The target is a HIT domain-containing protein, or possibly one domain of it. Its site combines a largely hydrophobic patch of strands with surrounding loops and helices rich in polar and charged residues.

Target sequence: MIKNGENQYFVKELETGYVVLGDHQYFKGYTIFLCKQHKSELFELENSFKLKFLEEMSLVGEAVYKAFDAEKINYELLGNGDSHLHWRLFPMIAGDIENYGNKGKGPVWCYPMELMYSDSNRPSTTELNALKEKLKTEINKF

Starting minibinder, 79 residues: GPTRENLEEFKDSLAVLQFAALAQSRLDEVEEIDFLEIVEELLNFPDGSSFREIFAGYSKEEIAEFFEENVDEVLAELQ

All structures and binding outcomes here are computed, and none is measured. Each candidate makes replacements in the incumbent, the best binder so far.

## Candidate 1: Asp47

What does tyrosine in place of Asp47 do to affinity? It lowers predicted affinity, so the incumbent stays.

This loop aspartate forms a salt bridge with target Arg88 and hydrogen bonds with target Tyr30 and Tyr117. The candidate cannot be placed reliably, but a bulky, neutral ring is presumably a poor substitute for a compact carboxylate.

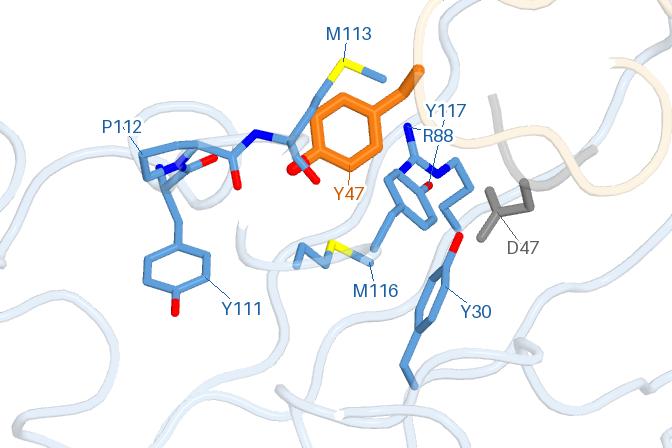
Tyrosine (orange) in place of Asp47 (gray), laid onto the incumbent's pose, with target residues including Tyr30, Arg88 and Tyr117 in blue. Dashes in these pictures mark polar contacts in a single prediction; the text goes by what most predictions agree on, which may be fewer bonds.

## Candidate 2: Glu77

Is tyrosine in place of Glu77 likely to strengthen binding? No, it is predicted to be neutral and is not kept.

From helix 5, the glutamate only grazes target Met1, Ile2 and Lys3. Tyrosine likewise skims the first two, so its ring apparently finds little to grip.

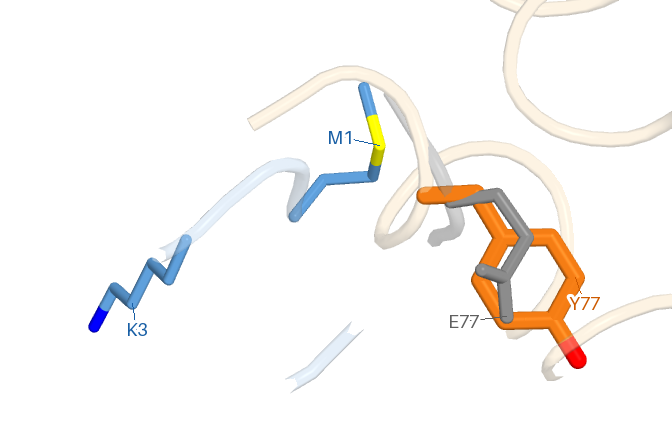
Tyrosine in place of Glu77, near target Met1 and Lys3.

## Candidate 3: Ser25

How does alanine in place of Ser25 affect complex formation? The complex is predicted to be strongly favoured, and this candidate becomes the incumbent.

Both residues sit in helix 2 against target Gln37 and His38, though only serine hydrogen bonds to that histidine's backbone. Alanine's greater preference for helices and lower cost of burial may outweigh the lost bond.

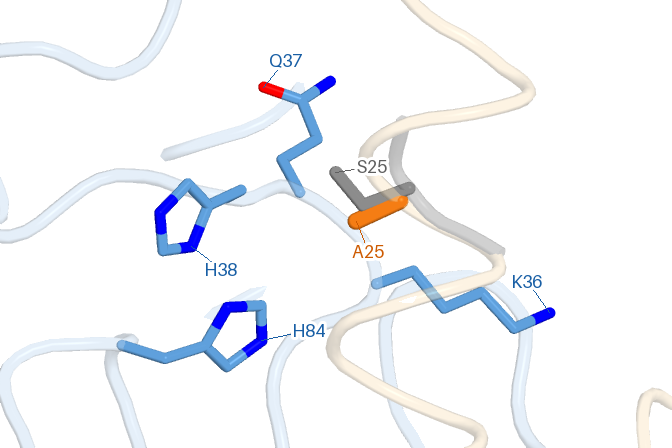
Alanine in place of Ser25, beside target Gln37 and His38.

## Candidate 4: Leu17

Does valine in place of Leu17 make a better binder than the incumbent? No, it is predicted to be far poorer and is dropped.

Leucine reaches from helix 2 to target Ile2, Asn7, Tyr9, Phe10 and Val20. Of these, the shorter valine keeps only Asn7 and Val20. It probably underfills the hydrophobic patch, and a new backbone bond between binder Asn44 and target Asp82 does not compensate.

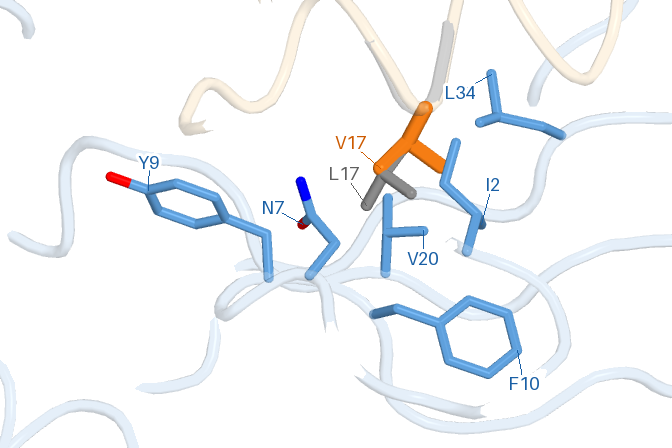
Valine in place of Leu17, among target Asn7, Tyr9, Phe10 and Val20.

## Candidate 5: Leu17 and Gln24

What happens to affinity with tyrosine in place of Leu17 and methionine in place of Gln24? Predicted affinity falls sharply, and neither is kept.

In helix 2, Leu17 fills the patch around target Phe10 and Val20, whereas Gln24 merely brushes target Tyr18. No dependable complex emerges. Tyrosine may be too large and polar for leucine's space, but the pairing prevents assigning blame.

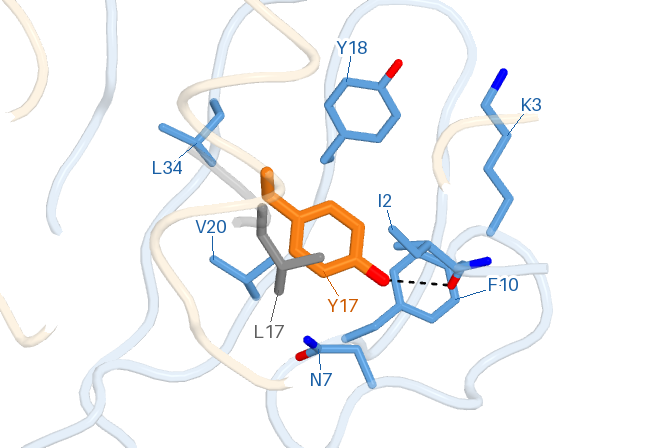
Tyrosine in place of Leu17, with target Phe10, Tyr18, Val20 and Leu34.

## Candidate 6: Leu22 and Phe45

Are isoleucine in place of Leu22 and serine in place of Phe45 likely to strengthen binding? Yes, a large gain is predicted, and both join Ala25 in the incumbent.

In helix 2, isoleucine keeps leucine's contact with target His84 and adds target His38. In the loop, serine stays against target Asp82 but gives up phenylalanine's contact with target His86. Hydrogen bonds also appear from binder Lys11, Glu37 and Glu41 to target Asn7, His38 and Ser83, respectively. A better fit against the histidines or a polar neighbour for the aspartate could help, but neither replacement is tested alone.

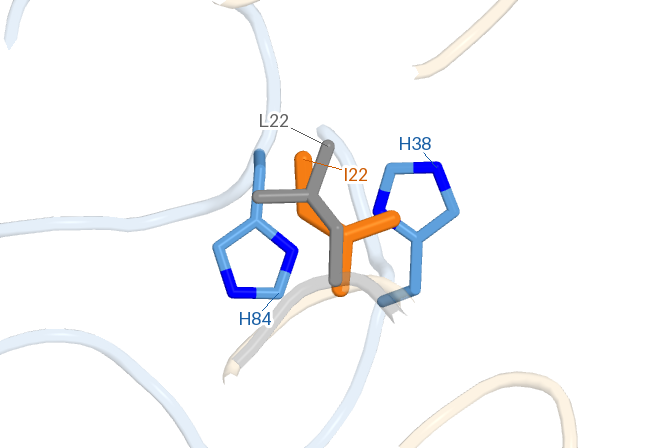
Isoleucine in place of Leu22, with target His38 and His84.

## Candidate 7: Asp12 and Glu77

How do glycine in place of Asp12 and alanine in place of Glu77 affect complex formation? They are predicted to leave it essentially unaffected, so the incumbent stands.

Asp12 in helix 1 and Glu77 in helix 5 hydrogen bond through their backbones to target Gln8 and Lys3, respectively. Glycine retains only glancing contacts and alanine has no persistent ones, suggesting that these bonds contribute little.

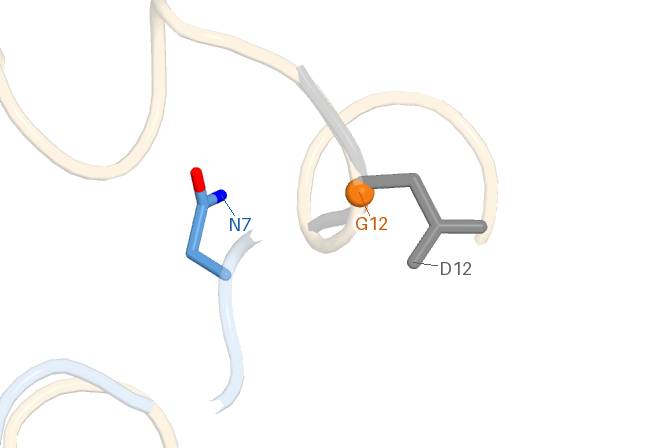
Glycine in place of Asp12, near target Asn7.

## Candidate 8: Glu29

Is the version with tyrosine in place of Glu29 the better binder? No, it is modelled as much poorer and is set aside.

This helix 2 glutamate hardly meets target Gln37 and Lys39. Tyrosine rests on that glutamine and hydrogen bonds to it, but the binder shifts. Binder Glu37 loses its bond to target His38, and binder Glu41 faces the like charge of target Asp82. The local gain seems to cost the wider fit.

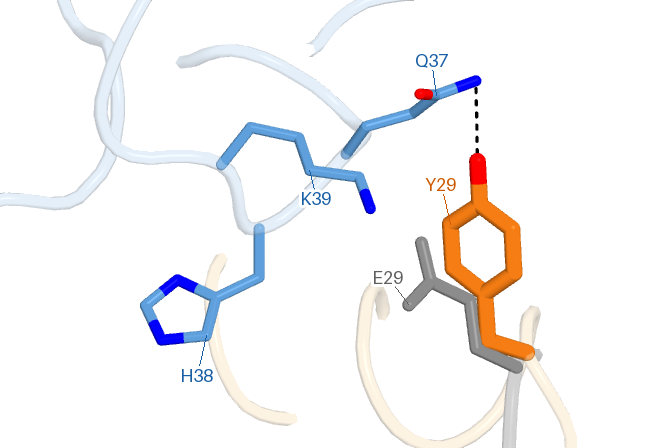
Tyrosine in place of Glu29, beside target Gln37, His38 and Lys39.

## Candidate 9: Ala21

What does serine in place of Ala21 do to affinity? It greatly lowers computed affinity, so alanine stays.

Both side chains lie on helix 2 against target Tyr18 and Leu34, where burying a hydroxyl is probably costly. Elsewhere, binder Glu37 loses its hydrogen bond to target His38, and binder Glu41 its bond to the backbone of target Ser83.

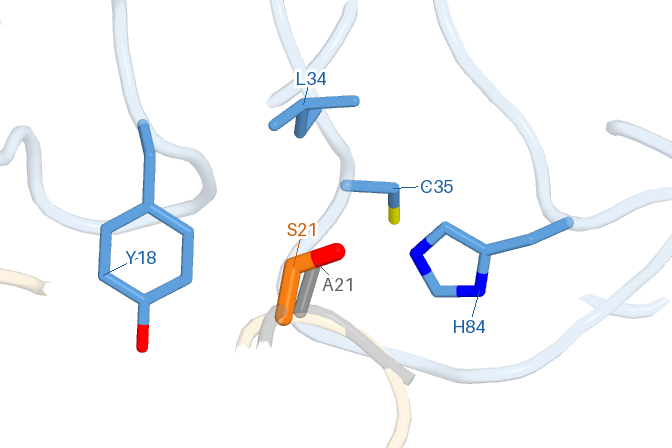
Serine in place of Ala21, with target Tyr18 and Leu34.

## Candidate 10: Gln24

Is arginine in place of Gln24 likely to tighten binding? No, the prediction is neutral, and the incumbent remains.

In the incumbent, this helix 2 glutamine hydrogen bonds to the backbone of target Met1. Arginine loses that bond and scarcely reaches target Tyr18. A bond to the very end of a chain may be worth little.

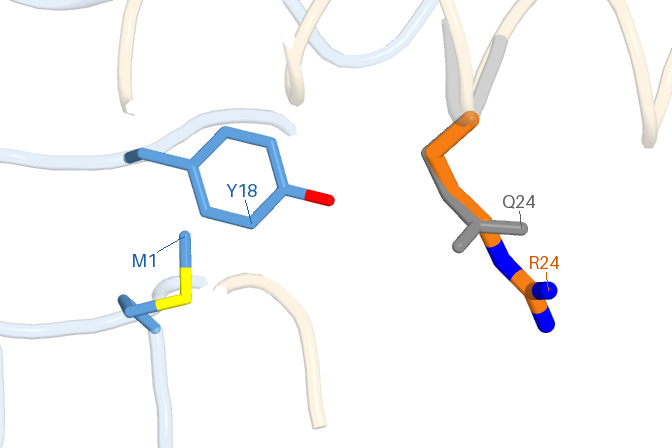
Arginine in place of Gln24, near target Met1 and Tyr18.

## Candidate 11: Pro46

How does complex formation respond to tryptophan in place of Pro46? It is predicted to be disfavoured, so proline is retained.

Proline rests on target Tyr117, while tryptophan leans on target Met113 instead. Nearby, binder Asn44 loses its hydrogen bond to target Gly81, and binder Asp47 its contact with target Ile32. Proline's rigidity plausibly holds this loop in a useful shape.

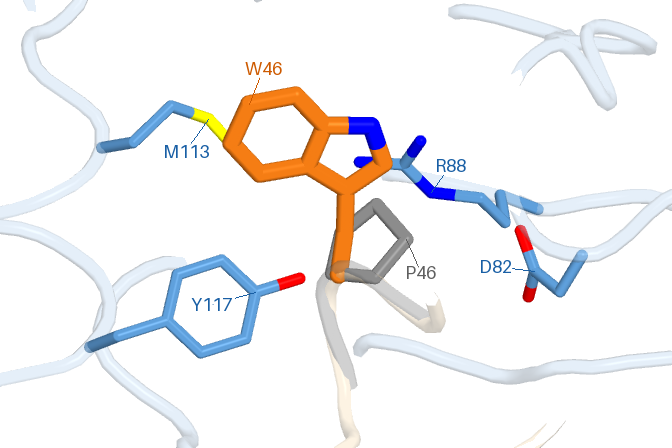
Tryptophan in place of Pro46, with target Arg88, Met113 and Tyr117.

## Candidate 12: Gln18

Does valine in place of Gln18 improve on the incumbent? No, it gives a far poorer predicted binder and is discarded.

The glutamine makes only faint contact with target Leu34, and the candidate has no trustworthy placement, so contacts do not explain the result. Valine, branched close to the backbone, might unsettle helix 2.

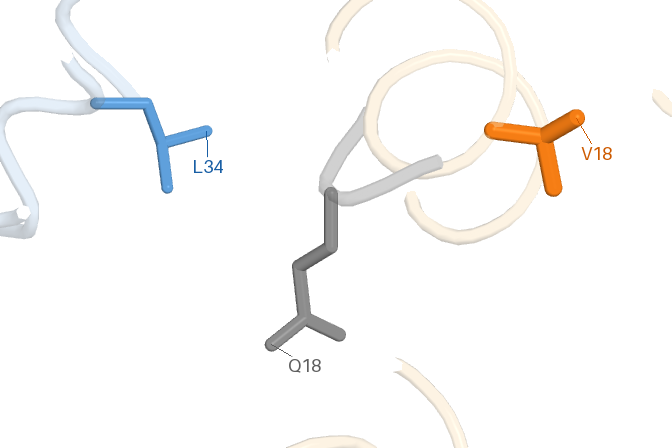
Valine in place of Gln18, laid onto the incumbent's pose near target Leu34.

## Candidate 13: Leu14

What becomes of affinity with arginine in place of Leu14? It is predicted to drop steeply, and leucine stays.

At the start of helix 2, leucine nestles against target Tyr9, Val20, Gly22 and Asp23. Arginine trades target Gly22 for Ile32 and forms no salt bridge with the aspartate. Its charge is probably buried without adequate compensation.

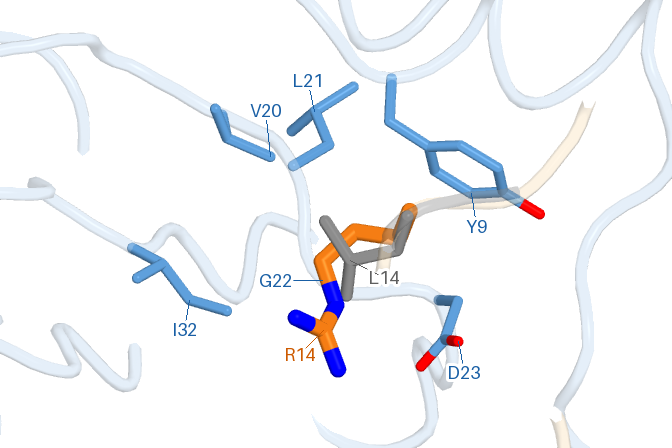
Arginine in place of Leu14, among target Tyr9, Val20, Asp23 and Ile32.

## Candidate 14: Gln24

Is tyrosine in place of Gln24 likely to strengthen binding? No, it is expected to be neutral and is not carried forward.

Like arginine, tyrosine gives up the bond to target Met1 and only brushes target Tyr18. Tolerance of such different side chains suggests a peripheral position, and makes Leu17 the likelier source of candidate 5's loss.

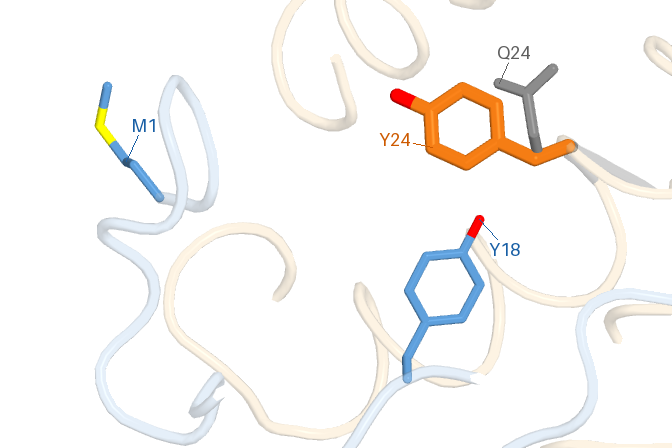
Tyrosine in place of Gln24, near target Met1 and Tyr18.

## Candidate 15: Phe67

How does leucine in place of Phe67 affect complex formation? The complex is predicted to be favoured, and leucine enters the incumbent.

Neither residue, in helix 5, keeps contact with the target, so the effect is presumably indirect, perhaps through repacking within the binder. Binder Ser45 gains a hydrogen bond to target Asp82, and binder Leu78 settles on target Tyr18, although a contact with target Ile2 and a bond to target Gly81 disappear.

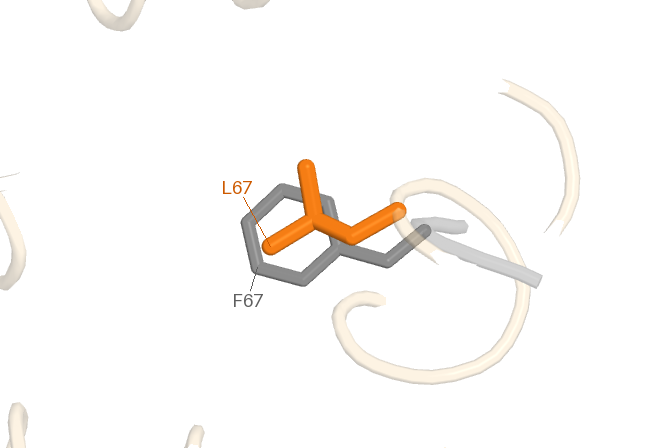
Leucine in place of Phe67, with no target residue close enough to draw.

## Candidate 16: Ile22

Does valine in place of Ile22 give a better binder than the incumbent? No, they are predicted to be on par, and isoleucine stays.

Valine still touches target His38 and His84, so the smaller branched side chain appears sufficient. Binder Glu37 and Glu41 lose some contact with those histidines at no evident cost.

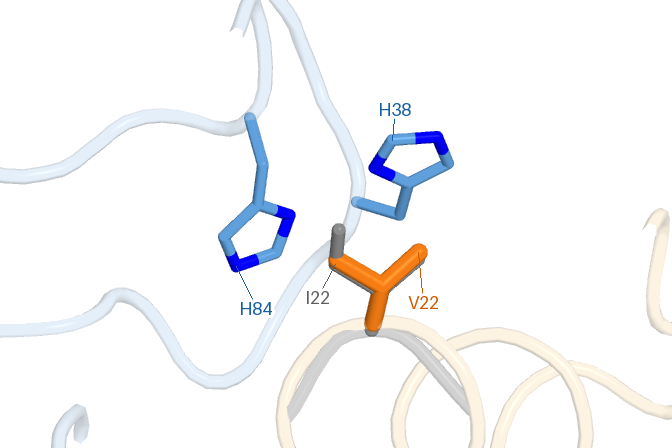
Valine in place of Ile22, with target His38 and His84.

## Candidate 17: Lys11 and Leu14

What do arginine in place of Lys11 and glutamate in place of Leu14 do to affinity? They lower modelled affinity severely, and both are dropped.

Arginine preserves the backbone bond from helix 1 to target Asn7. Glutamate loses leucine's packing against target Val20 and Gly22 and, despite bonding to the backbone of target Asp23, brings its negative charge close to that aspartate's. It is the likelier cause, though not tested alone.

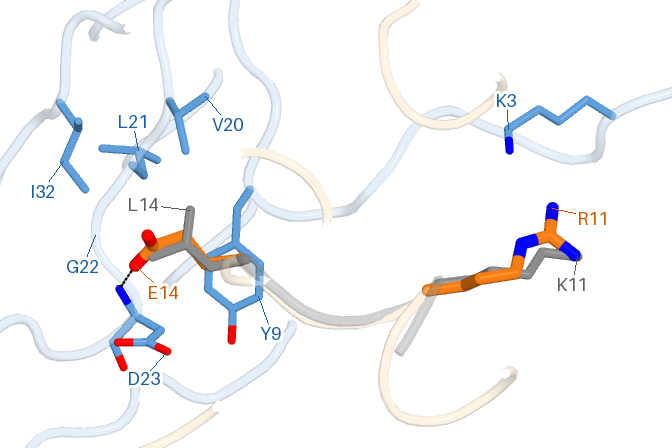
Glutamate in place of Leu14 and arginine in place of Lys11, with target Tyr9, Val20, Gly22 and Asp23.

## Candidate 18: Glu53

Is glutamine in place of Glu53 likely to strengthen binding? No, little change is predicted, and the incumbent stands.

This helix 4 glutamate forms a salt bridge with target Arg122 but also lies near the negative target Asp119. Glutamine just grazes the aspartate, removing an attraction and a repulsion that may roughly cancel.

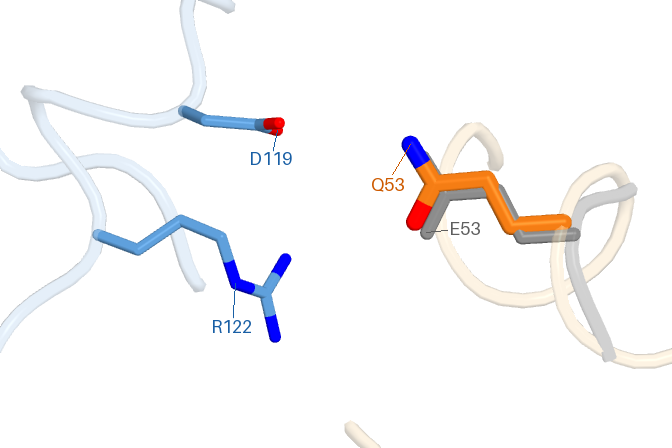
Glutamine in place of Glu53, near target Asp119 and Arg122.

## What the target wants

The best design overall is candidate 15, predicted to bind far better than the start. It carries isoleucine in place of Leu22, alanine in place of Ser25, serine in place of Phe45 and leucine in place of Phe67.

Final sequence: GPTRENLEEFKDSLAVLQFAAIAQARLDEVEEIDFLEIVEELLNSPDGSSFREIFAGYSKEEIAEFLEENVDEVLAELQ

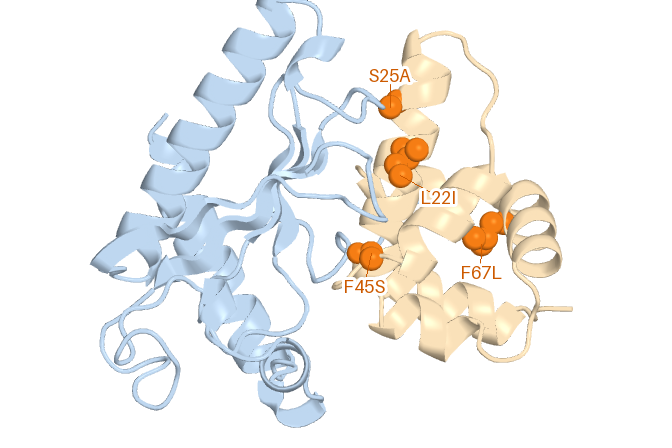
The whole final complex, with the target pale blue, the binder pale orange and side chains that differ from the start as orange spheres.

The predictions favour a closely fitted, nonpolar face on binder helix 2. That means leucines at 14 and 17 around target Tyr9 and Val20, alanines at 21 and 25, and isoleucine or valine at 22 against target His38 and His84. In the binder's loop they favour proline at 46 and aspartate at 47, facing target Tyr30, Arg88 and Tyr117. Serine at binder position 45 is supported only together with the replacement at 22, while leucine at 67 seems to help from outside the interface.

Binder positions 12, 24, 53 and 77 appear tolerant. The predictions argue against charge at 14, a shorter or much bulkier side chain at 17, valine at 18, a hydroxyl at 21, and large aromatic rings at 29, 46 or 47.